Student: The site on this target, a cupin from Alphaproteobacteria or one domain of it, features a tryptophan followed directly by a histidine. The binder is an antibody Fv.

Target sequence: MSTKLDKKTSDLAAERKIASHKILLENDEMIVTHWVFKPGEQTGWHLHEMDYMPIQLSEGKLMFEFPDGSTNEIDYVPRTASIIKAPLEHNAINTSNMDVIALEIEFKK

Starting binder: VH: DVQLQESGPGLVKPSQSLSLTCSVTGYSSSKALTLSWIRQFPGNKLEWMGYILGSGRITFNPSLKSRFSITRDTSKNQFFLKLNSVTTEDTATYYCTRVFGPTFELDFWGQGTSVTVSS VL: DIQLTQTTSSLSASLGDRVTISCRASQDVGDVLNWYQQKPDGTVKLLIYYTDRLHSGVPSRFTASGSGRDYSLAISNLEQEDIATYFCQQTQYFPFTFGGGTKLEIK

The two are predicted to dock like this:
């Protein structure tokens, strides 16, 4: 059932720097994390096990990669929020030439 | 609560392949889980080997080159390590661990299984 | 690869003492630094993640701090169960790397 990825694809992901992130708040209900992506930086491939709300704080672009090989590039517009349901496996990469800044609120319950 | 347990042969000959199993309990087989392998050499040095996501996508330590792979069997809640062409330098205790979120801390560890590579 | 140096490989203390274990990174790891406890039987548990955040179920006598390249774990009111080796780990950069460990003995 698992799909084995091309080794070159896995190597490229491991060579990108992970974007700076800081936990601003964590309690029994949520985790709030502030992300700053310099150009070319990524989250790394990861699994969201909790529903979450990304809030866009800057302009720029993030490209999302998904397990089926598809991608989705989002133009960041400040003060845009959305709700995303778990589970979600992806990687996010700053494909723009400017810093991309976001908040991420993960809901524990 | 998630529980992890490693199993496999304790002795492997040089140039052969090392195969280990990580069995997961306390976690629904329908839920995705990110699983990492860590090894600890004699002298206590720890090395991250790589992790596998629910899709089967692997991120791995380049130091292992093409020798290393992780696979899984979701029907049995099991994960597998394969390390090819082993040498005595691969002698270590091997741990499987759960990787949490985008911050990648290892919040649950198996008990570890000792592997000696010797002729 | 990021090297994490725990300059003290072994330390000995008395019950009730406070000890501090240091971890220095070869470059700034952006506060993405974790601490693990390995008991003598080989059992490993997460203590601290993201510099100073206490993992669920870990006693409050464990505290941690740091920034940039310099991080520390403090254990107060030492108890017999604190006999273990303590490792730092960074997950800011691939490959993820660990410190060499600090073995704590209680006399």
């Amino acid at each position: 059932m698992s799909t084995k990825l091309d080794k070159k694809t896995s190597d490229l992901a491991a060579e990108r720097k992970i974007a700076s992130h800081k936990i601003l708040l964590e309690n029994d209900e949520m985790i709030v994390t502030h992300w700053v992506f310099k150009p070319g930086e990524q989250t790394g491939w990861h699994l969201h096990e909790m529903d979450y709300m990304p809030i866009q704080l800057s302009e720029g672009k993030l490209m999302f990669e998904f397990p089926d090989g598809s991608t989705n590039e989002i133009d960041y517009v400040p003060r845009t929020a959305s709700i995303i349901k778990a589970p979600l496996e992806h990687n996010a990469i700053n494909t723009s030439n400017m810093d991309v800044i976001a908040l991420e609120i993960e809901f524990k319950k | 609560d998630v529980q992890l347990q490693e199993s496999g042969p304790g002795l492997v000959k040089p140039s052969q392949s090392l195969s280990l199993t990580c069995s997961v309990t306390g976690y629904s087989s329908s839920k995705a889980l990110t699983l990492s392998w860590i090894r600890q050499f004699p002298g206590n040095k720890l090395e991250w080997m790589g992790y596998i996501l629910g899709s089967g996508r692997i991120t791995f330590n380049p130091s292992l080159k093409s020798r290393f792979s992780i696979t899984r069997d979701t029907s049995k809640n099991q994960f597998f390590l394969k390390l090819n062409s082993v040498t005595t330098e691969d002698t270590a205790t091997y741990y499987c661990t759960r990787v949490f979120g985008p911050t990648f801390e290892l919040d649950f560890w198996g008990q570890g299984t000792s592997v000696t590579v010797s002729s | 690869d990021i090297q994490l140096t725990q300059t003290t490989s072994s330390l000995s203390a008395s019950l009730g003492d406070r000890v501090t274990i240091s971890c220095r990174a070869s470059q700034d790891v952006g506060d993405v630094l974790n601490w693990y406890q390995q008991k003598p039987d080989g059992t490993v548990k997460l203590l601290i993640y993201y510099t100073d955040r206490l993992h669920s179920g870990v006693p409050s006598r464990f505290t941690a701090s740091g920034s940039g390249r310099d991080y520390s774990l403090a254990i107060s009111n030492l108890e017999q169960e604190d006999i273990a080796t303590y490792f730092c780990q960074q997950t800011q950069y691939f490959p993820f790397t660990f410190g060499g460990g600090t073995k704590l003995e209680i006399k």

How does it sit?

Tutor: VH gathers around that pair, the target's W45 and H46, while VL meets target residues 21–23. Numbering is sequential along each chain, not an antibody scheme. All structures and binding effects here are computed, not measured. Each round is compared with the baseline, the best design so far.

Student: The first round is VH I58→R + VL R53→E. I58 hydrogen-bonds through its backbone to the target's S10; R53 rests on target I23 and bonds to its backbone. Does the Fv bind more or less avidly?

Tutor: Less avidly, the prediction says. R58 finds no lasting contact, and E53 puts a negative charge near the target's E26. Repulsion is plausible, though either substitution could be responsible.

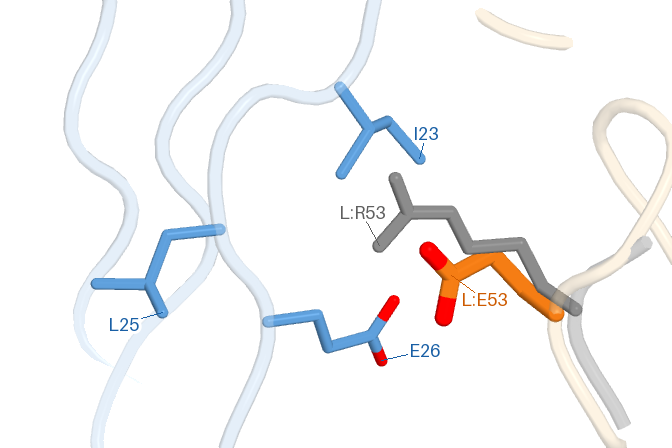
VL R53→E beside target I23, L25 and E26, with the old side chain gray, the new one orange and the target blue. Dashes in these pictures mark polar contacts in a single prediction; only those that persist from model to model count as bonds in the text.

Student: Next is VH F104→Y + VL F94→V. F104 lies against the target's I18, G44 and H46, and F94 against its A14 and I18. Does this variant retain less affinity?

Tutor: Yes, far less is predicted. No reliable pose emerges, so there are no new contacts to read. Both rings adjoin target I18, and altering them together may disturb a shared hydrophobic patch.

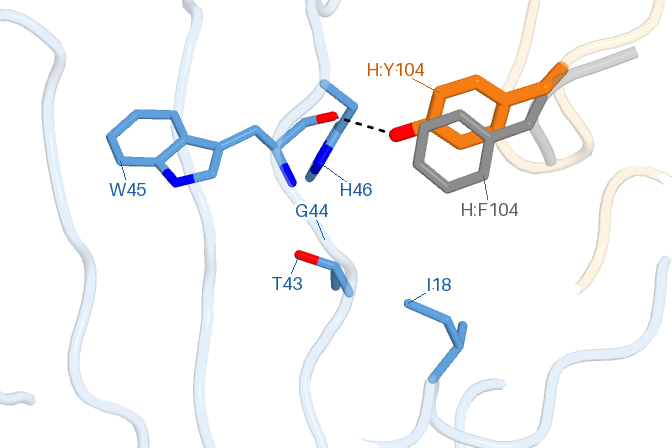
VH F104→Y with target I18, G44 and H46.

Student: How does VH I58→T + VH F104→H compare? That changes the residue bonded to target S10 and the ring against target I18, G44 and H46.

Tutor: It probably underperforms the baseline. H104 hydrogen-bonds to the target's W45 backbone, but the phenylalanine's packing goes, T58 makes no stable contact, and VH F60 leaves target S10. One new polar bond apparently cannot cover those losses.

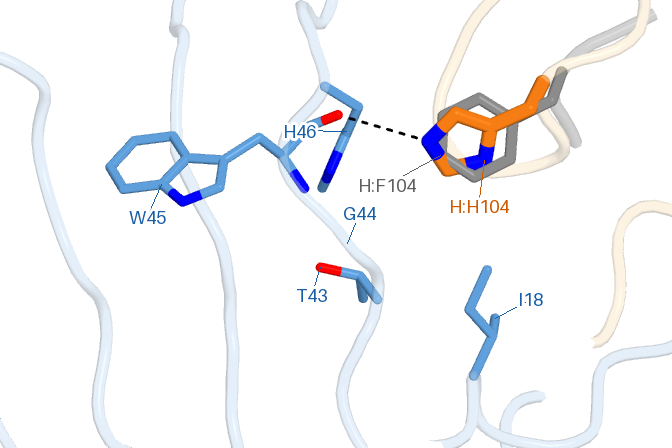
VH F104→H with target I18, G44, W45 and H46.

Student: Would VH R57→L + VL F94→I lose grip? R57 leans on the target's W45, and F94 on its A14 and I18.

Tutor: Yes, its grip is expected to loosen. The pose is uncertain, leaving the cause open. Arginine can stack on tryptophan and phenylalanine offers a broad face; branched side chains may imitate neither well.

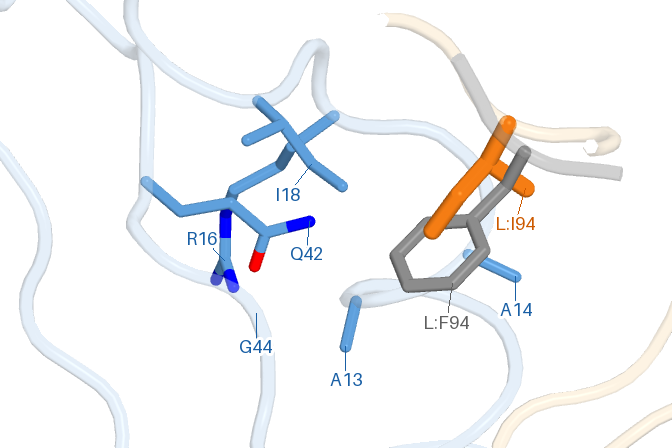
VL F94→I with target A14 and I18.

Student: Is VH F104→Y alone, at the target's I18, G44 and H46, a worse binder?

Tutor: Yes, it is predicted to bind worse, again without a trustworthy pose. Just an added hydroxyl is costly, perhaps because the spot is snug and prefers a nonpolar ring. The drop was larger with VL F94→V included, suggesting that substitution also hurts.

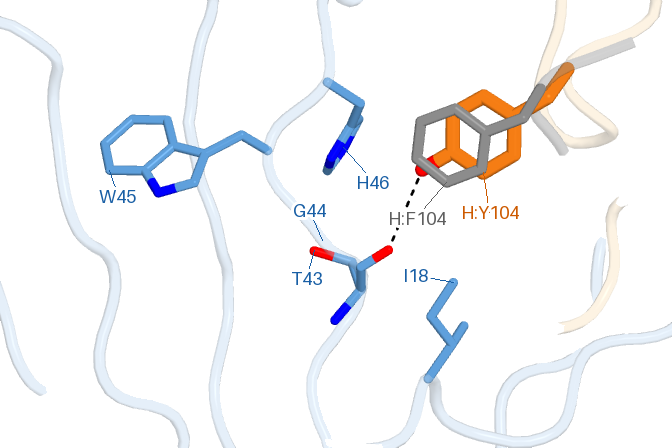
VH F104→Y with target I18, T43, G44, W45 and H46.

Student: Take VH F60→Q + VH F104→L. F60 touches the target's K7 and S10, and F104 still meets its I18, G44 and H46. More avid or less?

Tutor: Far less avid, by prediction, with no dependable pose. The two effects cannot be separated, but tyrosine, histidine and leucine at VH 104 have all appeared in weaker designs. I infer that both phenylalanine's shape and its nonpolar character matter.

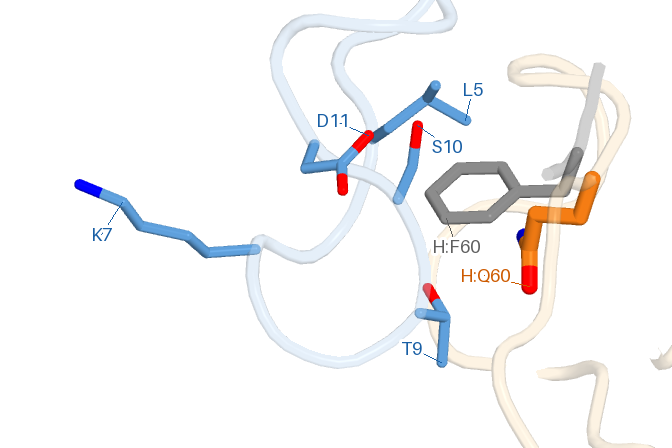
VH F60→Q with target K7 and S10.

Student: VH F100, in CDR-H3, sits against the target's M50. Does VH F100→Y retain less affinity?

Tutor: No, it is predicted to hold much more, and becomes the baseline. Y100 keeps M50 and adds a hydrogen bond to target E106, although VL Y50 loses one to the target's K22 backbone. The hydroxyl that was costly at VH 104 has a carboxylate partner here, which likely explains the gain.

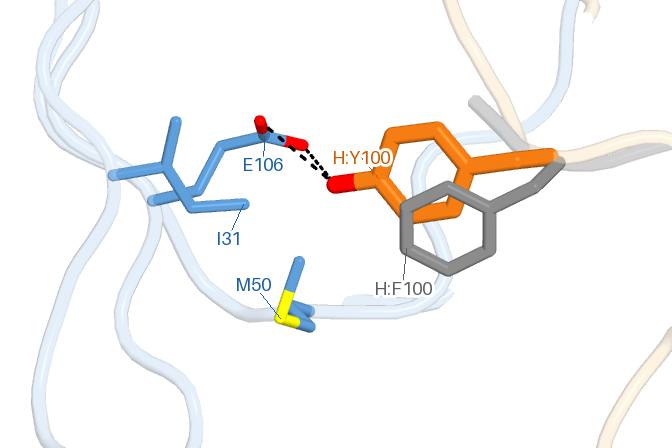
VH F100→Y with target I31, M50 and E106.

Student: How does VL V32→K fare? The valine touches the target's H21.

Tutor: It probably falls short of the baseline. K32 keeps H21 and bonds to the target's A19 backbone, while VH T103 also gains H21. However, VH R57 and F60 lose target T9 and S10, and VL Y50 loses its bond to target I23. The longer, charged side chain may shift the fit.

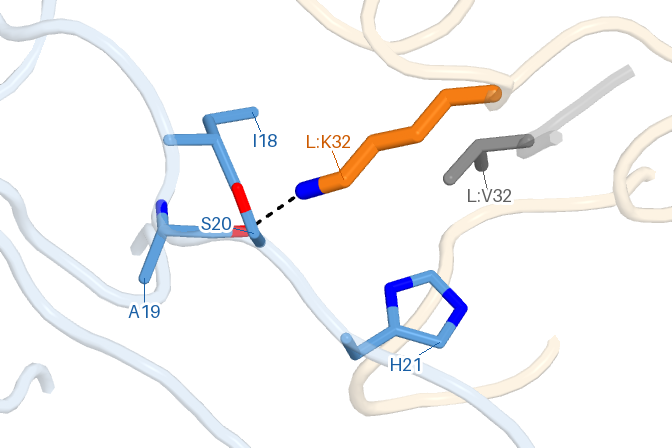
VL V32→K with target A19 and H21.

Student: Would VH Y100→W lose grip? The tyrosine contacts the target's M50 and bonds to its E106.

Tutor: Yes, the modelled grip loosens greatly. W100 lies against target E49 and M50, but the E106 bond disappears, as does the salt bridge from VH R98 to E49. The larger ring seems to disrupt polar contacts that extra packing cannot replace.

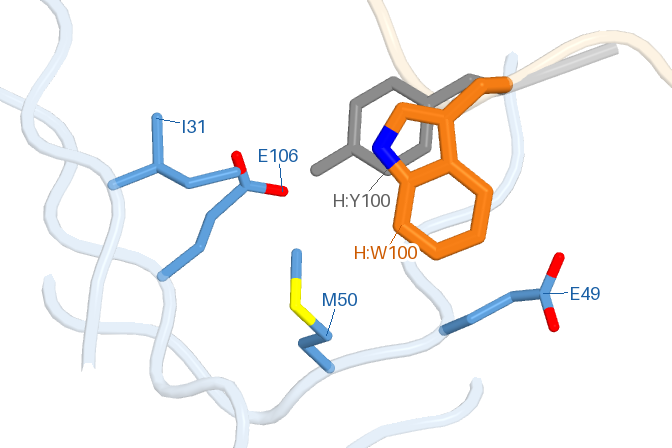
VH Y100→W with target E49, M50 and E106.

Student: VH T103 and VL G30 each only graze the target's H21. Is VH T103→L + VL G30→Q a worse binder?

Tutor: Yes, it is computed to bind worse. L103 reaches target H21 and I23, Q30 bonds to target S20, and VH Y100 gains target E49, while VL R53 loses its bond to the target's I23 backbone. These mostly added contacts do not readily explain the decline.

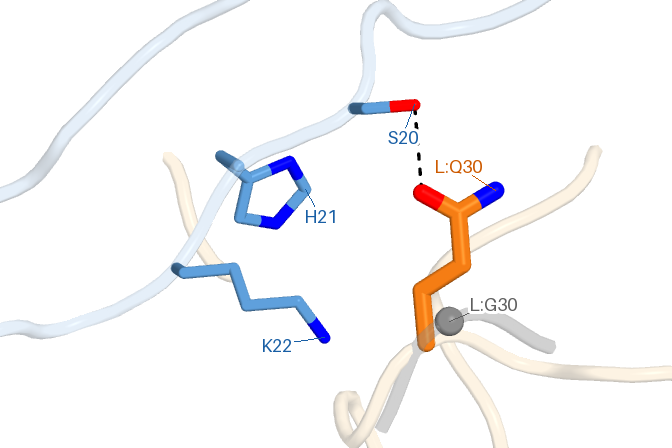
VL G30→Q with target S20, H21 and K22.

Student: Now VH G54→L + VL Y50→D. G54's backbone bonds to the target's E89. Y50 lies on target K22 and I23 and bonds to the backbones of H21 and I23. More avid or less?

Tutor: More avid, the prediction suggests, so both carry forward. L54 keeps the E89 bond and adds packing on target L47 and P87. D50 stays against K22 and I23, hydrogen-bonding to both. VH Y100, P102 and T103 gain target I31, H48 and H21, respectively. Leucine may fill a nonpolar gap, and aspartate may suit the nearby lysine, but neither is tested alone.

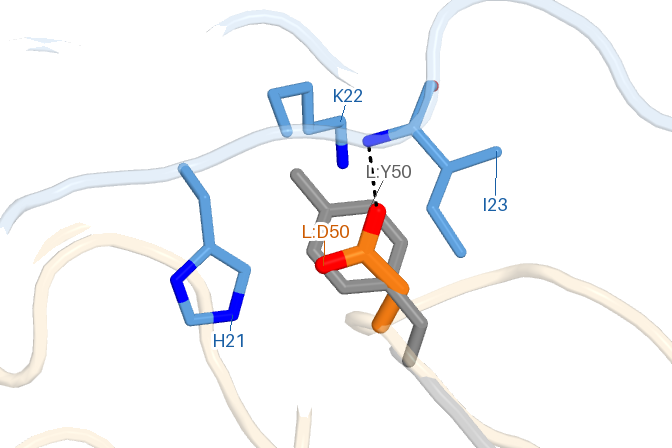
VL Y50→D with target H21, K22 and I23.

Student: VH L33 just brushes the target's L47 and E49. Does VH L33→Y retain less affinity?

Tutor: No, predicted affinity is about the same, so leucine stays. Tyrosine scarcely reaches those residues either, so its bulk seems to add nothing.

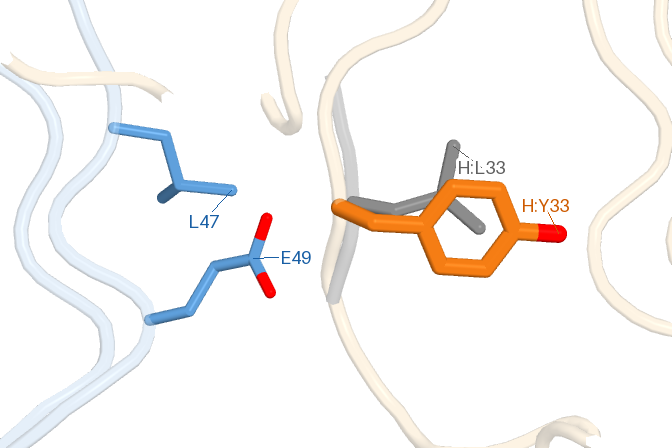
VH L33→Y with target L47 and E49.

Student: How does VL Y93→D compare? Y93 rests against the target's R16 and K17.

Tutor: It probably matches the baseline, which stands. D93 keeps K17, and VL D31 gains a salt bridge to target K22. Meanwhile VH F60, VH P102 and VL Q92 lose contacts with target A13, H48 and K17, respectively. Gains and losses may cancel.

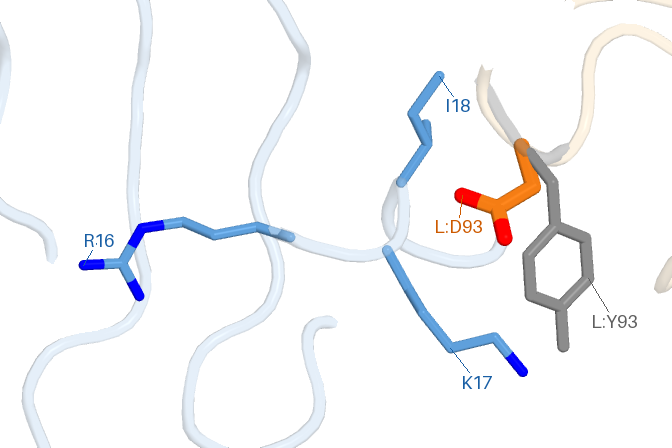
VL Y93→D with target R16 and K17.

Student: Would VH Y27→S + VH T34→I lose grip? Y27 hydrogen-bonds to the target's E49, while T34 hardly touches its L47 and E49.

Tutor: Yes, a much looser grip is predicted. S27 makes no lasting contact. I34 meets target H46 and L47, and VL F94 gains target A14, but VH L54, W48 and I58 lose target P87, A13 and T9, respectively. Losing an E49 partner could matter, as could crowding by isoleucine.

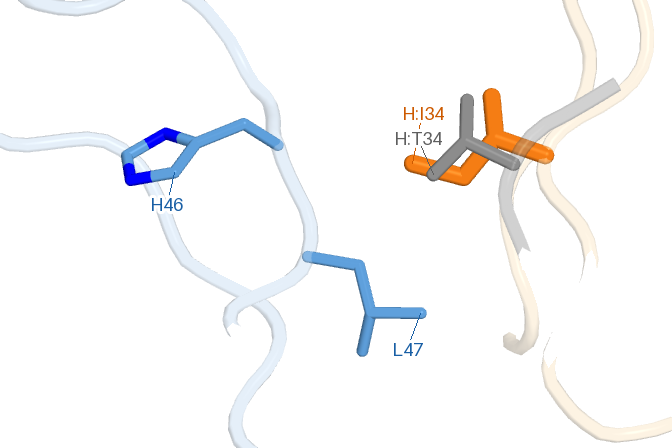
VH T34→I with target H46 and L47.

Student: Consider VH L33→R + VL H55→K. L33 skims the target's L47 and E49, and H55 has no persistent target contact. Is this a worse binder?

Tutor: No, it is predicted to bind better, and both are kept. R33 lies along E49 and forms a salt bridge with it, while K55 stays out of contact. VL G30 and D50 gain bonds to target S20 and H21, though VH W48 and I58 lose contacts with target A13, T9 and D11. Arginine's charge is the likeliest cause, since tyrosine there changed little, but lysine's share is unknown.

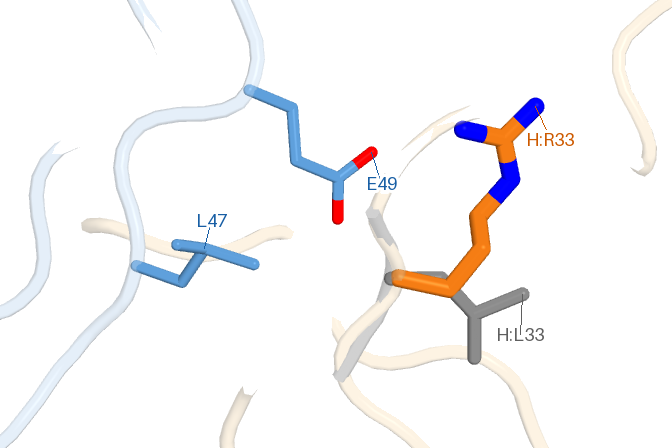
VH L33→R with target L47 and E49.

Student: Which design is best overall?

Tutor: That one, carrying VH L33→R + VH G54→L + VH F100→Y + VL Y50→D + VL H55→K. Its modelled interface is confident, and it is predicted to bind far better than the start.

Final binder: VH: DVQLQESGPGLVKPSQSLSLTCSVTGYSSSKARTLSWIRQFPGNKLEWMGYILLSGRITFNPSLKSRFSITRDTSKNQFFLKLNSVTTEDTATYYCTRVYGPTFELDFWGQGTSVTVSS VL: DIQLTQTTSSLSASLGDRVTISCRASQDVGDVLNWYQQKPDGTVKLLIYDTDRLKSGVPSRFTASGSGRDYSLAISNLEQEDIATYFCQQTQYFPFTFGGGTKLEIK

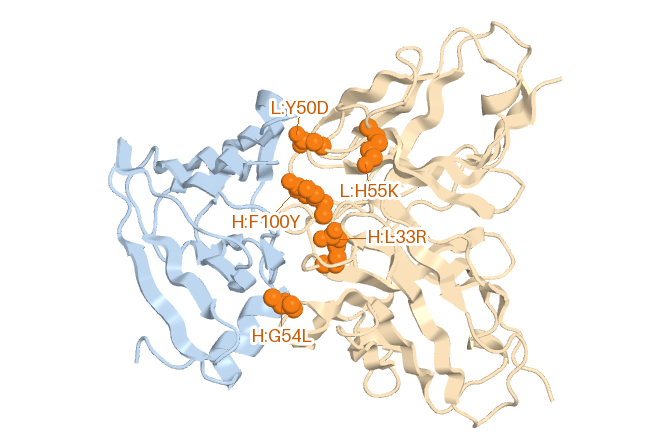
The whole final complex, with the target pale blue, the binder pale orange and side chains that differ from the start as orange spheres.

Student: So what does this target want from a binder?

Tutor: The predictions favor phenylalanine at VH 104 against target I18, G44 and H46, and probably at VL 94 beside I18. They most clearly reward tyrosine at VH 100, resting on target M50 and bonding to E106. From paired substitutions, they also favor arginine at VH 33 for target E49, leucine at VH 54 for target L47 and P87, and aspartate at VL 50 along target H21–I23. Throughout, VH Y51, L53, S55 and R57 are worth keeping around target W45 and E89.

They disfavor tyrosine at VH 104, tryptophan at VH 100 and lysine at VL 32. Less certainly, they warn against negative charge near target E26 and a small side chain at VH 27. Extra contacts alone do not ensure better predicted binding, especially when existing ones are displaced.